# Nanobody substitutions against a DUF551 domain-containing protein

The target was a DUF551 domain-containing protein from Haemophilus parahaemolyticus.

Target sequence: MSNWIKCSERLPEVIGEFNMSHSILLYGQEDVFEPFCIFIGYMIEGNRFYSDNGECENITHWQPLPEPPREK

Starting nanobody, numbered sequentially along the chain: QVQLVESGGGLVQAGDSLTLSCAASGRTSSIRPMGWFRQHPGKEREFVASILWRFGVTYYADSVKGRFTISRDDVKNMVYLQMNSLKPEDTAVYYCAALGRDSSDPTGRLTPYWGQGTQVTVSS

Here is the predicted structure of the unmutated complex.
Amino acid sequence: MSNWIKCSERLPEVIGEFNMSHSILLYGQEDVFEPFCIFIGYMIEGNRFYSDNGECENITHWQPLPEPPREK
Amino acid sequence: QVQLVESGGGLVQAGDSLTLSCAASGRTSSIRPMGWFRQHPGKEREFVASILWRFGVTYYADSVKGRFTISRDDVKNMVYLQMNSLKPEDTAVYYCAALGRDSSDPTGRLTPYWGQGTQVTVSS
């Protein structure tokens, strides 16, 4: 069962010093020409979302990254 | 880990310009934003400016917009704060800061790193 959070209901928490979130799972478009999909990104000030490839579009949902598969 | 070293602080007159520099070393590939904070005597650190390293996106506190410019040098792993039209109210200790991954944290969460600070004093 997915634990997706609607951006319209609650935005990712920011690291107060920089107004930026930790890395999270995003659901939306990595750019305007891509289909909706799941990818890793983050939020910055102004409720804008980025991935490693640049600013994202139409991000509708997010969730925290899962815990790592093992604890070493 | 990441080490940050500031330079360029000093005593200037109101209306003068000053450039602060911050050199990053260590696991610099883990850095996502870098920026500047300042601390007035007896107060909490306050945000000044930041830059999202990979994409050059900048943010400024309202109190410095139009007067301060943050920039980076990708080759030297340097971040700069150009401070123009300085006012006595800008007097503070300025800290370079970054968010990066802590190698001891398997979750990949971002951890703040801080420089030791450089004093900027603006006399009237």

All structures and binding outcomes here were computed predictions, and none was measured experimentally.

## CDR1 and CDR2 along the target's loops and strands

Design 1 applied p.Met34Val + p.Leu52Asn to the starting nanobody, which served as the current lead. Met34 in CDR1 had grazed target Phe18, while Leu52 in CDR2 had packed against target Met20, Tyr42 and Tyr50. Predicted binding was greatly reduced, and no reliable pose emerged. A polar amide probably suited that hydrophobic patch poorly, although Val34 may have contributed.

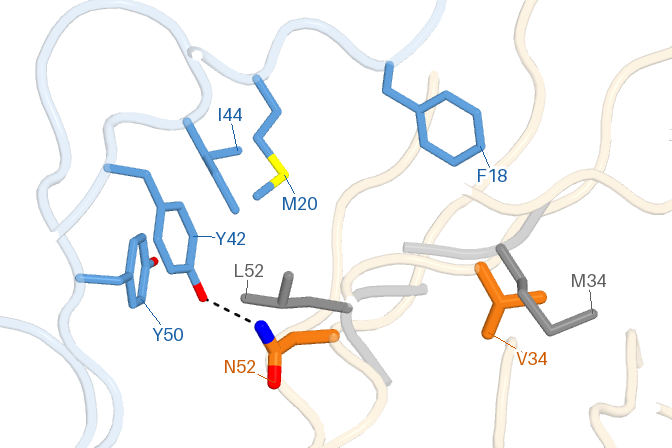
The p.Met34Val + p.Leu52Asn sites near target Phe18, Met20, Tyr42 and Tyr50, with old side chains gray, new ones orange and target residues blue. Dashes in these pictures mark polar contacts in a single prediction; the text follows the consensus of the predictions, so the two can differ.

Design 2 carried p.Ser50Met + p.Arg54Asn in CDR2, where Ser50 had touched target Phe18 and Arg54 had hydrogen-bonded to the backbone of target Asp52. The pair was predicted to be neutral and was not kept. Met50 still met Phe18, but Asn54 only brushed Asp52. Binder Arg32 lost its contacts, perhaps offset by gains at binder Tyr59, Pro106 and Pro112.

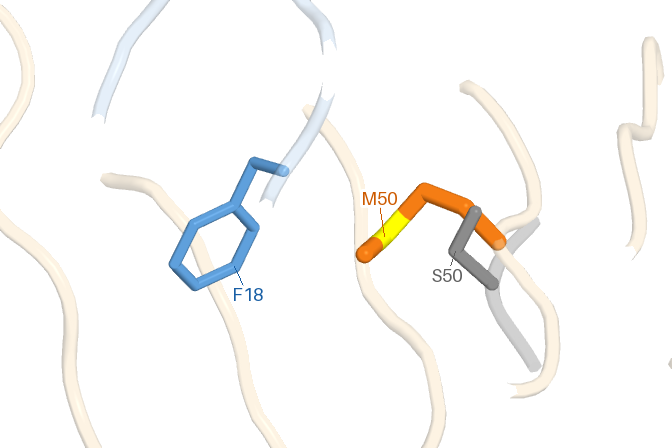
The p.Ser50Met substitution beside target Phe18.

In design 3, p.Pro33Glu + p.Trp53Met, the CDR1 proline had rested on target Phe18 and Met20, and the CDR2 tryptophan had made no lasting contact. Predicted binding was improved, making this the current lead. Glu33 stayed against Phe18 and hydrogen-bonded to both the backbone and side chain of target Asn19, which binder Ser50 and Tyr59 now also reached. A carboxylate can accept hydrogen bonds from both groups, a plausible source of the gain. Met53 made no steady contact, but an indirect effect remained possible.

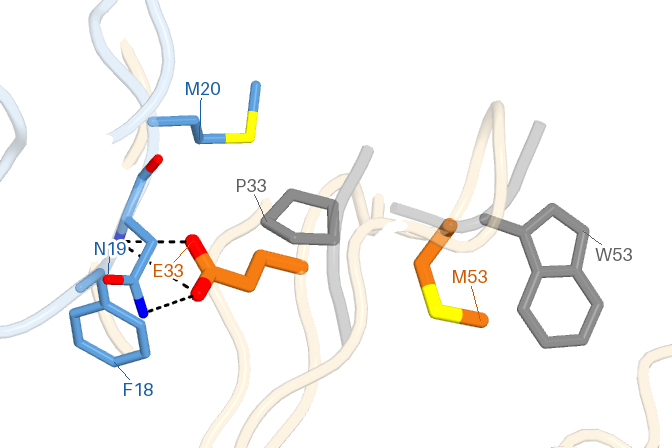
The p.Pro33Glu + p.Trp53Met sites, with target Phe18, Asn19 and Met20.

Design 4 tested p.Leu52Ile + p.Arg54Met. Leu52 now lay against target Met20 and Ile44, and Arg54 still bonded to the target Asp52 backbone. With predicted binding unchanged, the current lead stayed. Ile52 preserved the leucine's contacts, and Met54 packed against Asp52 without the hydrogen bond. This suggested that a similar hydrophobe could serve at binder position 52 and that the arginine was replaceable.

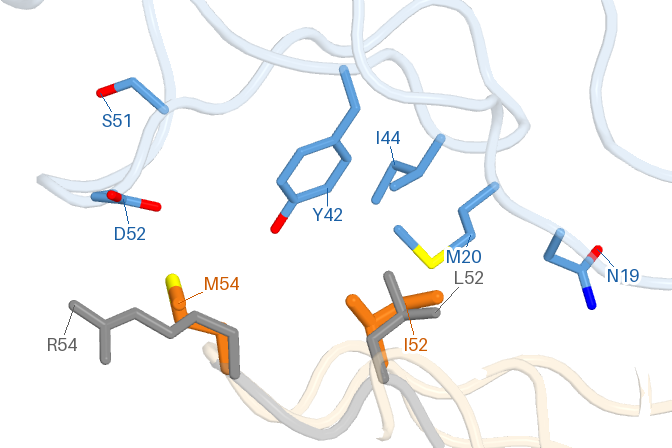
The p.Leu52Ile + p.Arg54Met substitutions near target Met20, Ile44 and Asp52.

Design 5 replaced the same residues, with the same prior contacts, through p.Leu52Asp + p.Arg54Asn. This combination was predicted to be deleterious. The new aspartate touched target Met20 but not Ile44, Asn54 hydrogen-bonded to target Tyr42, and binder Glu33 lost hold of target Asn19. Since Asn54 had been tolerated in design 2, the likelier cause was a charge placed against hydrophobic side chains.

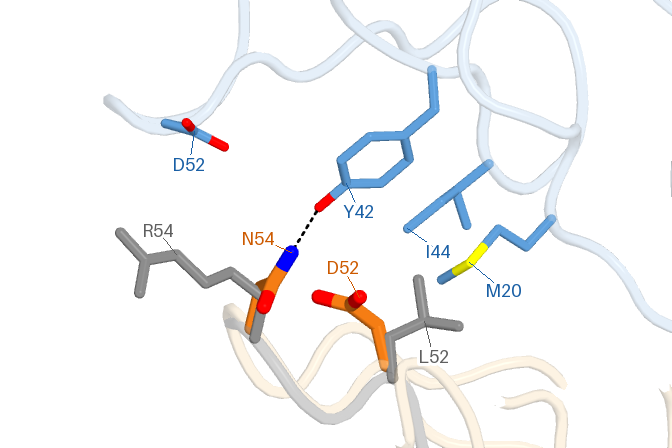
The p.Leu52Asp + p.Arg54Asn substitutions near target Met20, Tyr42, Ile44 and Asp52.

## CDR3 and the aromatic residues of CDR2

Design 6 introduced p.Ala97Trp + p.Arg109Trp in CDR3. Ala97 had sat against target Phe18, and Arg109 had both packed on and hydrogen-bonded to target His22. Predicted binding was sharply reduced, with no dependable placement of the nanobody. A bulky indole may have crowded the space that alanine left for Phe18, but the two substitutions could not be separated.

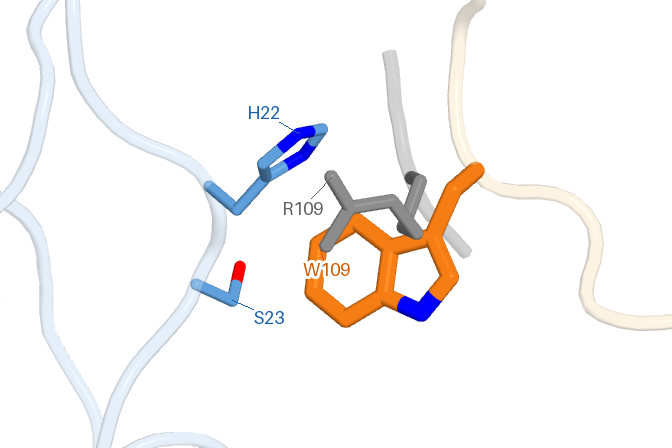
The p.Arg109Trp substitution near target His22 and Ser23.

Design 7, p.Phe55Gln + p.Tyr59Val, exchanged two CDR2 rings. Phe55 had covered target Tyr50, Asp52, Asn53 and Gly54, while Tyr59 had touched target Asn19 and Glu45 and bonded to the latter's backbone. The predicted effect was deleterious. Gln55 hydrogen-bonded to target Tyr42 and the target Ser51 backbone, and Val59 merely packed against Glu45. The new polar contacts apparently could not replace the broad surfaces of the rings.

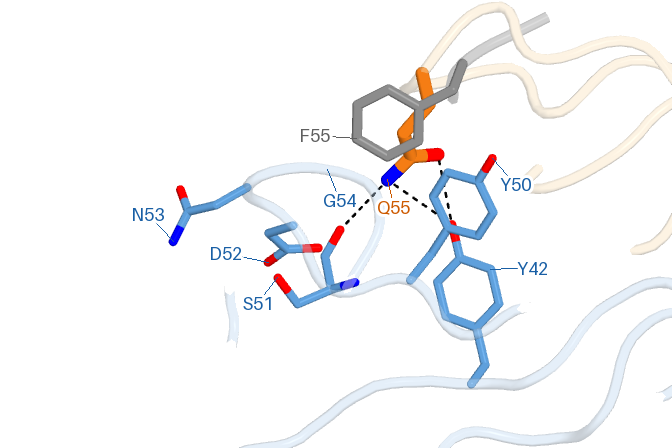
The p.Phe55Gln substitution among target Tyr42 and Tyr50 through Gly54.

For design 8, the substitutions were p.Leu99Val + p.Arg109Asn. Leu99 in CDR3 had spanned target Ile15 and Phe18, and Arg109 had held target His22. Predicted binding was reduced. Val99 reached only Phe18, Asn109 touched His22 without a hydrogen bond, and binder Glu33 lost its bond to the target Asn19 backbone. The shorter side chains probably filled this region less well.

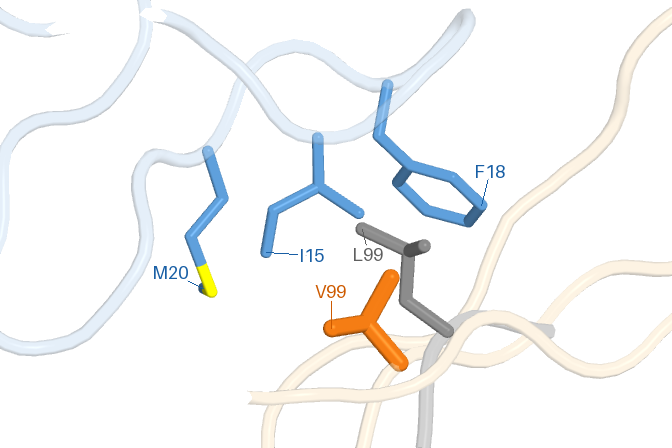
The p.Leu99Val substitution near target Ile15, Phe18 and Met20.

Design 9 combined p.Phe55Leu + p.Leu99Ile, replacing the ring over target Tyr50 and Asp52 through Gly54, and the leucine on target Ile15 and Phe18. These were predicted to be deleterious together. Leu55 retained only Tyr50, whereas Ile99 kept its partners and added target Met20. The lost ring coverage seemed the likelier cost, and a new salt bridge from binder Arg54 to target Asp52 did not make up the deficit.

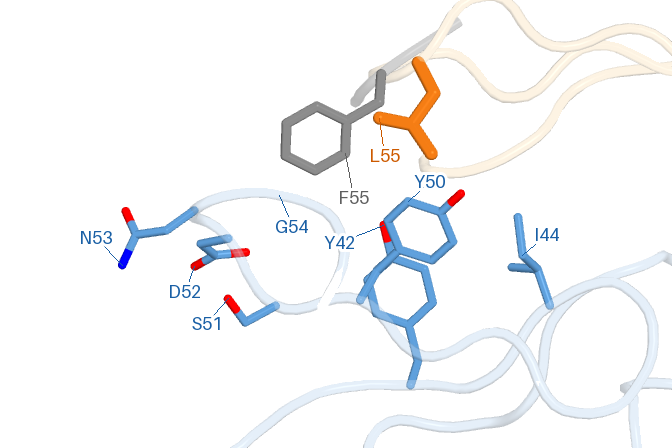
The p.Phe55Leu substitution near target Tyr50, Asp52, Asn53 and Gly54.

## CDR3 beside target Phe18 and Pro68

Design 10 made a single substitution, p.Pro112Glu, at a CDR3 proline that had packed against target Phe18. It was predicted to be beneficial and entered the current lead. Glu112 touched the same residue, so the contacts did not explain the gain. Releasing the proline's backbone constraint may have helped the loop settle.

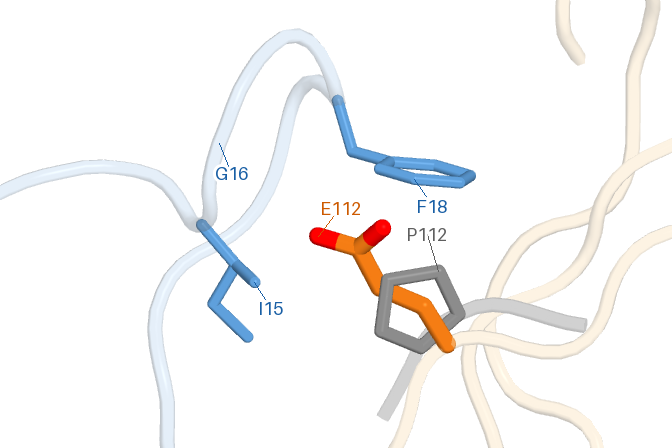
The p.Pro112Glu substitution near target Ile15, Gly16 and Phe18.

Design 11 comprised p.Thr107Ser + p.Glu112Pro. Thr107 in CDR3 had skimmed target Pro68, and Glu112 had lain against target Phe18. Predicted binding was reduced, although both new residues kept those contacts. Given design 10, the returning proline was the probable cause.

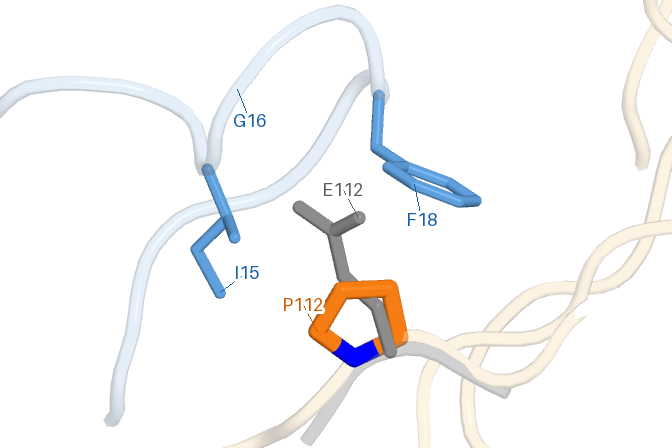
The p.Glu112Pro substitution near target Ile15, Gly16 and Phe18.

## CDR2 and its surroundings

In design 12, p.Ser50Lys + p.Arg54Pro replaced a serine hydrogen-bonded to target Asn19 and the arginine bonded to the target Asp52 backbone. The pair was predicted to be deleterious. Lys50 formed a salt bridge with target Glu45 and bonded to the target Phe18 backbone, while Pro54 only grazed target Tyr42. Binder Glu33 lost its contacts with Asn19. The lysine may have disrupted that polar network, or the proline may have distorted CDR2.

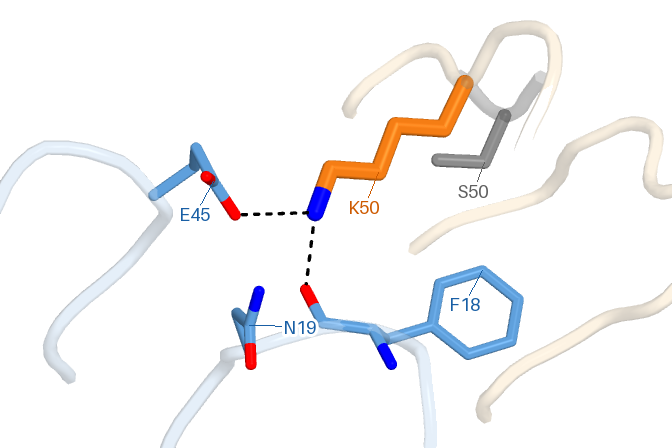
The p.Ser50Lys substitution near target Phe18, Asn19 and Glu45.

Design 13 brought p.Thr58Leu + p.Gly100Ala to CDR2 and CDR3, at residues with no persistent target contact. Predicted binding was improved, and the design became the current lead. Neither new residue made steady contact, leaving the result unexplained at the interface. Alanine is less flexible than glycine and might have steadied CDR3, but neither substitution was tested alone.

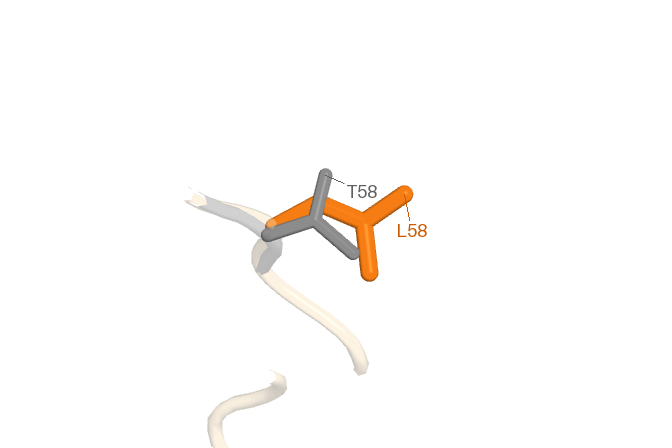
The p.Thr58Leu site, with no target residue close enough to be drawn.

Design 14 applied p.Leu52Asp + p.Arg54Asn to this background, where Leu52 had packed against target Ile44 and Arg54 had lain along target Asp52, bonding to its backbone. The predicted effect was strongly deleterious. The binder's new aspartate touched target Met20 and hydrogen-bonded to target Tyr42, which Asn54 barely reached. It made no contact with Ile44, and binder Val57 lost that contact too, again suggesting that this strand needed a nonpolar partner.

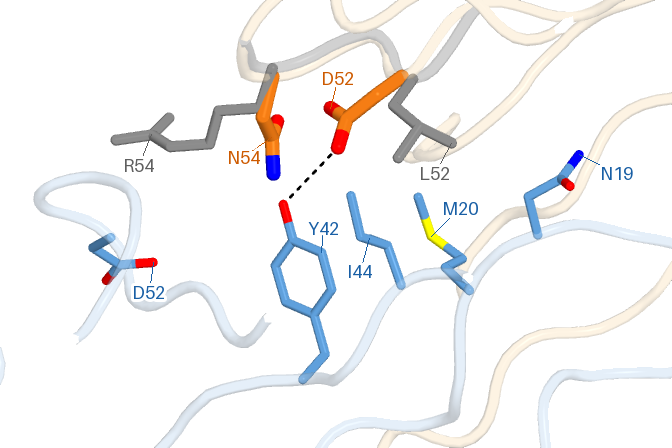
The p.Leu52Asp + p.Arg54Asn substitutions near target Met20, Tyr42, Ile44 and Asp52.

## CDR3 at target His22 and Pro68

Design 15 carried p.Arg109Leu + p.Leu110Phe. Arg109 had packed on and bonded to target His22, while Leu110 had touched target Ile15 and Met20 and bonded to His22 through the backbone. Predicted binding was reduced. Leu109 kept only the packing, and Phe110 retained the leucine's contacts and also pressed against His22. The loss of a long polar side chain or the ring's added bulk could have been responsible.

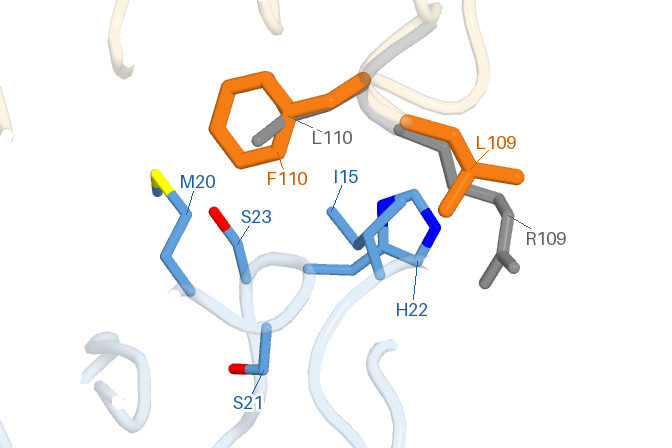
The p.Arg109Leu + p.Leu110Phe substitutions near target Ile15, Met20 and His22.

Design 16, p.Thr107Ala, trimmed a threonine that by then packed against target Pro68. Predicted binding was unchanged, and the threonine was retained. Ala107 only brushed Pro68, and binder Arg109 lost its hydrogen bond to target His22, so neither interaction appeared essential.

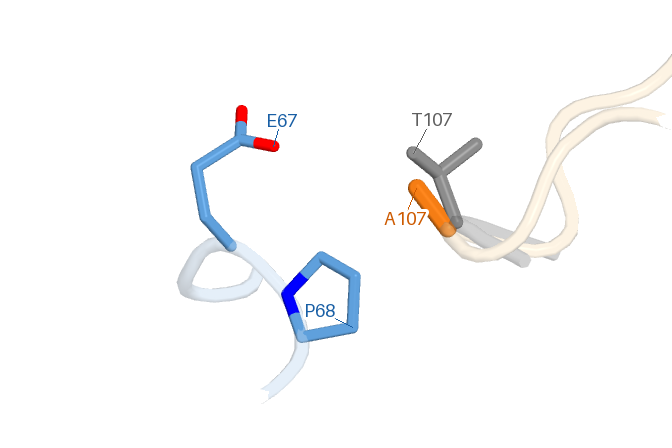
The p.Thr107Ala substitution near target Glu67 and Pro68.

## The target's Phe18 and Asp52 loops

Design 17 tested p.Glu33Val + p.Arg54His. Glu33 had touched target Phe18 and hydrogen-bonded to target Asn19, and Arg54 had engaged target Asp52. Predicted binding was greatly reduced. His54 preserved the bond to the Asp52 backbone, but Val33 only packed on target Phe18 and Met20, and binder Ser50 also lost Asn19. As binder position 54 had tolerated other substitutions, the broken Asn19 network was the more plausible cause.

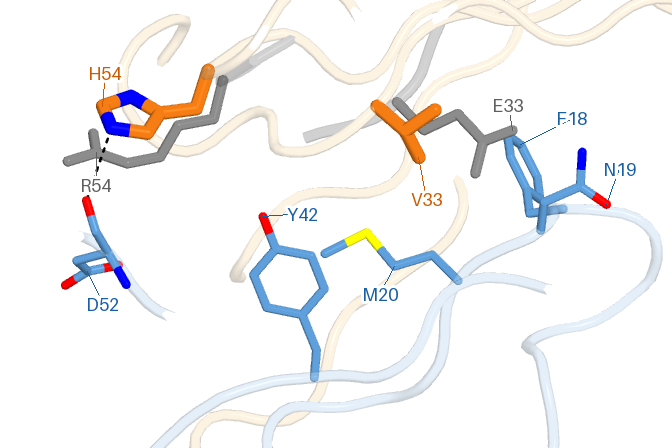
The p.Glu33Val + p.Arg54His substitutions near target Phe18, Asn19, Met20 and Asp52.

Design 18 paired p.Phe55Tyr + p.Leu99Ala. Phe55 had covered target Tyr50 and Asp52 through Gly54, and Leu99 had contacted target Ile15, Phe18 and Met20. The substitutions were predicted to be strongly deleterious, and no credible pose remained. Alanine probably left a gap in the hydrophobic cluster, although the tyrosine hydroxyl may also have fitted poorly.

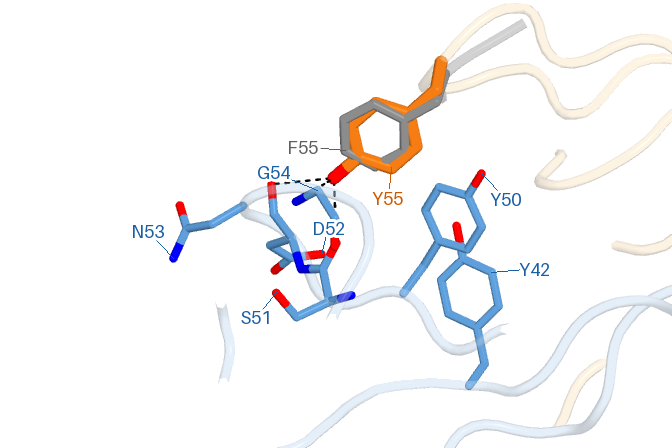
The p.Phe55Tyr substitution among target Tyr42 and Tyr50 through Gly54.

## The whole interface

Design 13 was the best overall, carrying p.Pro33Glu + p.Trp53Met + p.Thr58Leu + p.Gly100Ala + p.Pro112Glu. Its predicted binding was greatly improved over the start, and its interface was modelled with confidence.

Final sequence: QVQLVESGGGLVQAGDSLTLSCAASGRTSSIREMGWFRQHPGKEREFVASILMRFGVLYYADSVKGRFTISRDDVKNMVYLQMNSLKPEDTAVYYCAALARDSSDPTGRLTEYWGQGTQVTVSS

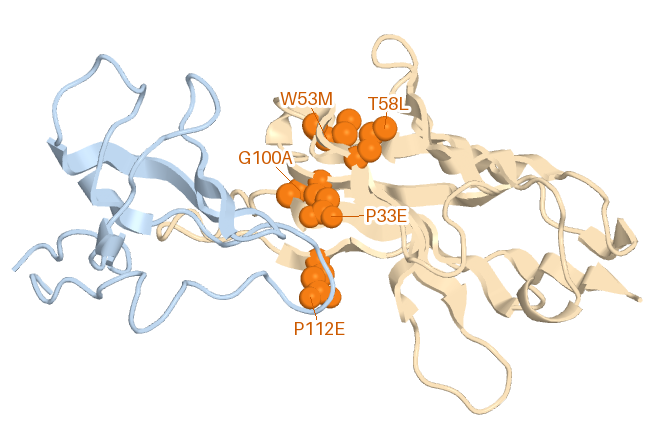
The final complex, with the target pale blue, the binder pale orange and side chains that differ from the start as orange spheres.

The predictions favored a largely hydrophobic cradle for target Phe18, lined by binder Phe37, Ala97, Leu99 and Trp114, with Leu99 and Leu110 covering target Ile15 and Met20. Beside it, target Asn19 was best served by hydrogen bonds from binder Glu33 and a small, polar Ser50. In CDR2, they favored leucine or isoleucine at 52 against target Ile44, Phe55 over target Tyr50 and the following loop, and Tyr59 at target Glu45. In CDR3, they favored Arg109 beside target His22 and glutamate over proline at 112. Binder positions 54 and 107 appeared more forgiving, while Met53, Leu58 and Ala100 accompanied predicted gains without steady target contact.

Most substitutions came in pairs, so the cautions were inferences. The predictions argued against polar or charged residues at binder position 52, shorter side chains at 99, tryptophans at 97 and 109 together, and trading the Phe55 ring or the Asn19 network for new polar contacts elsewhere.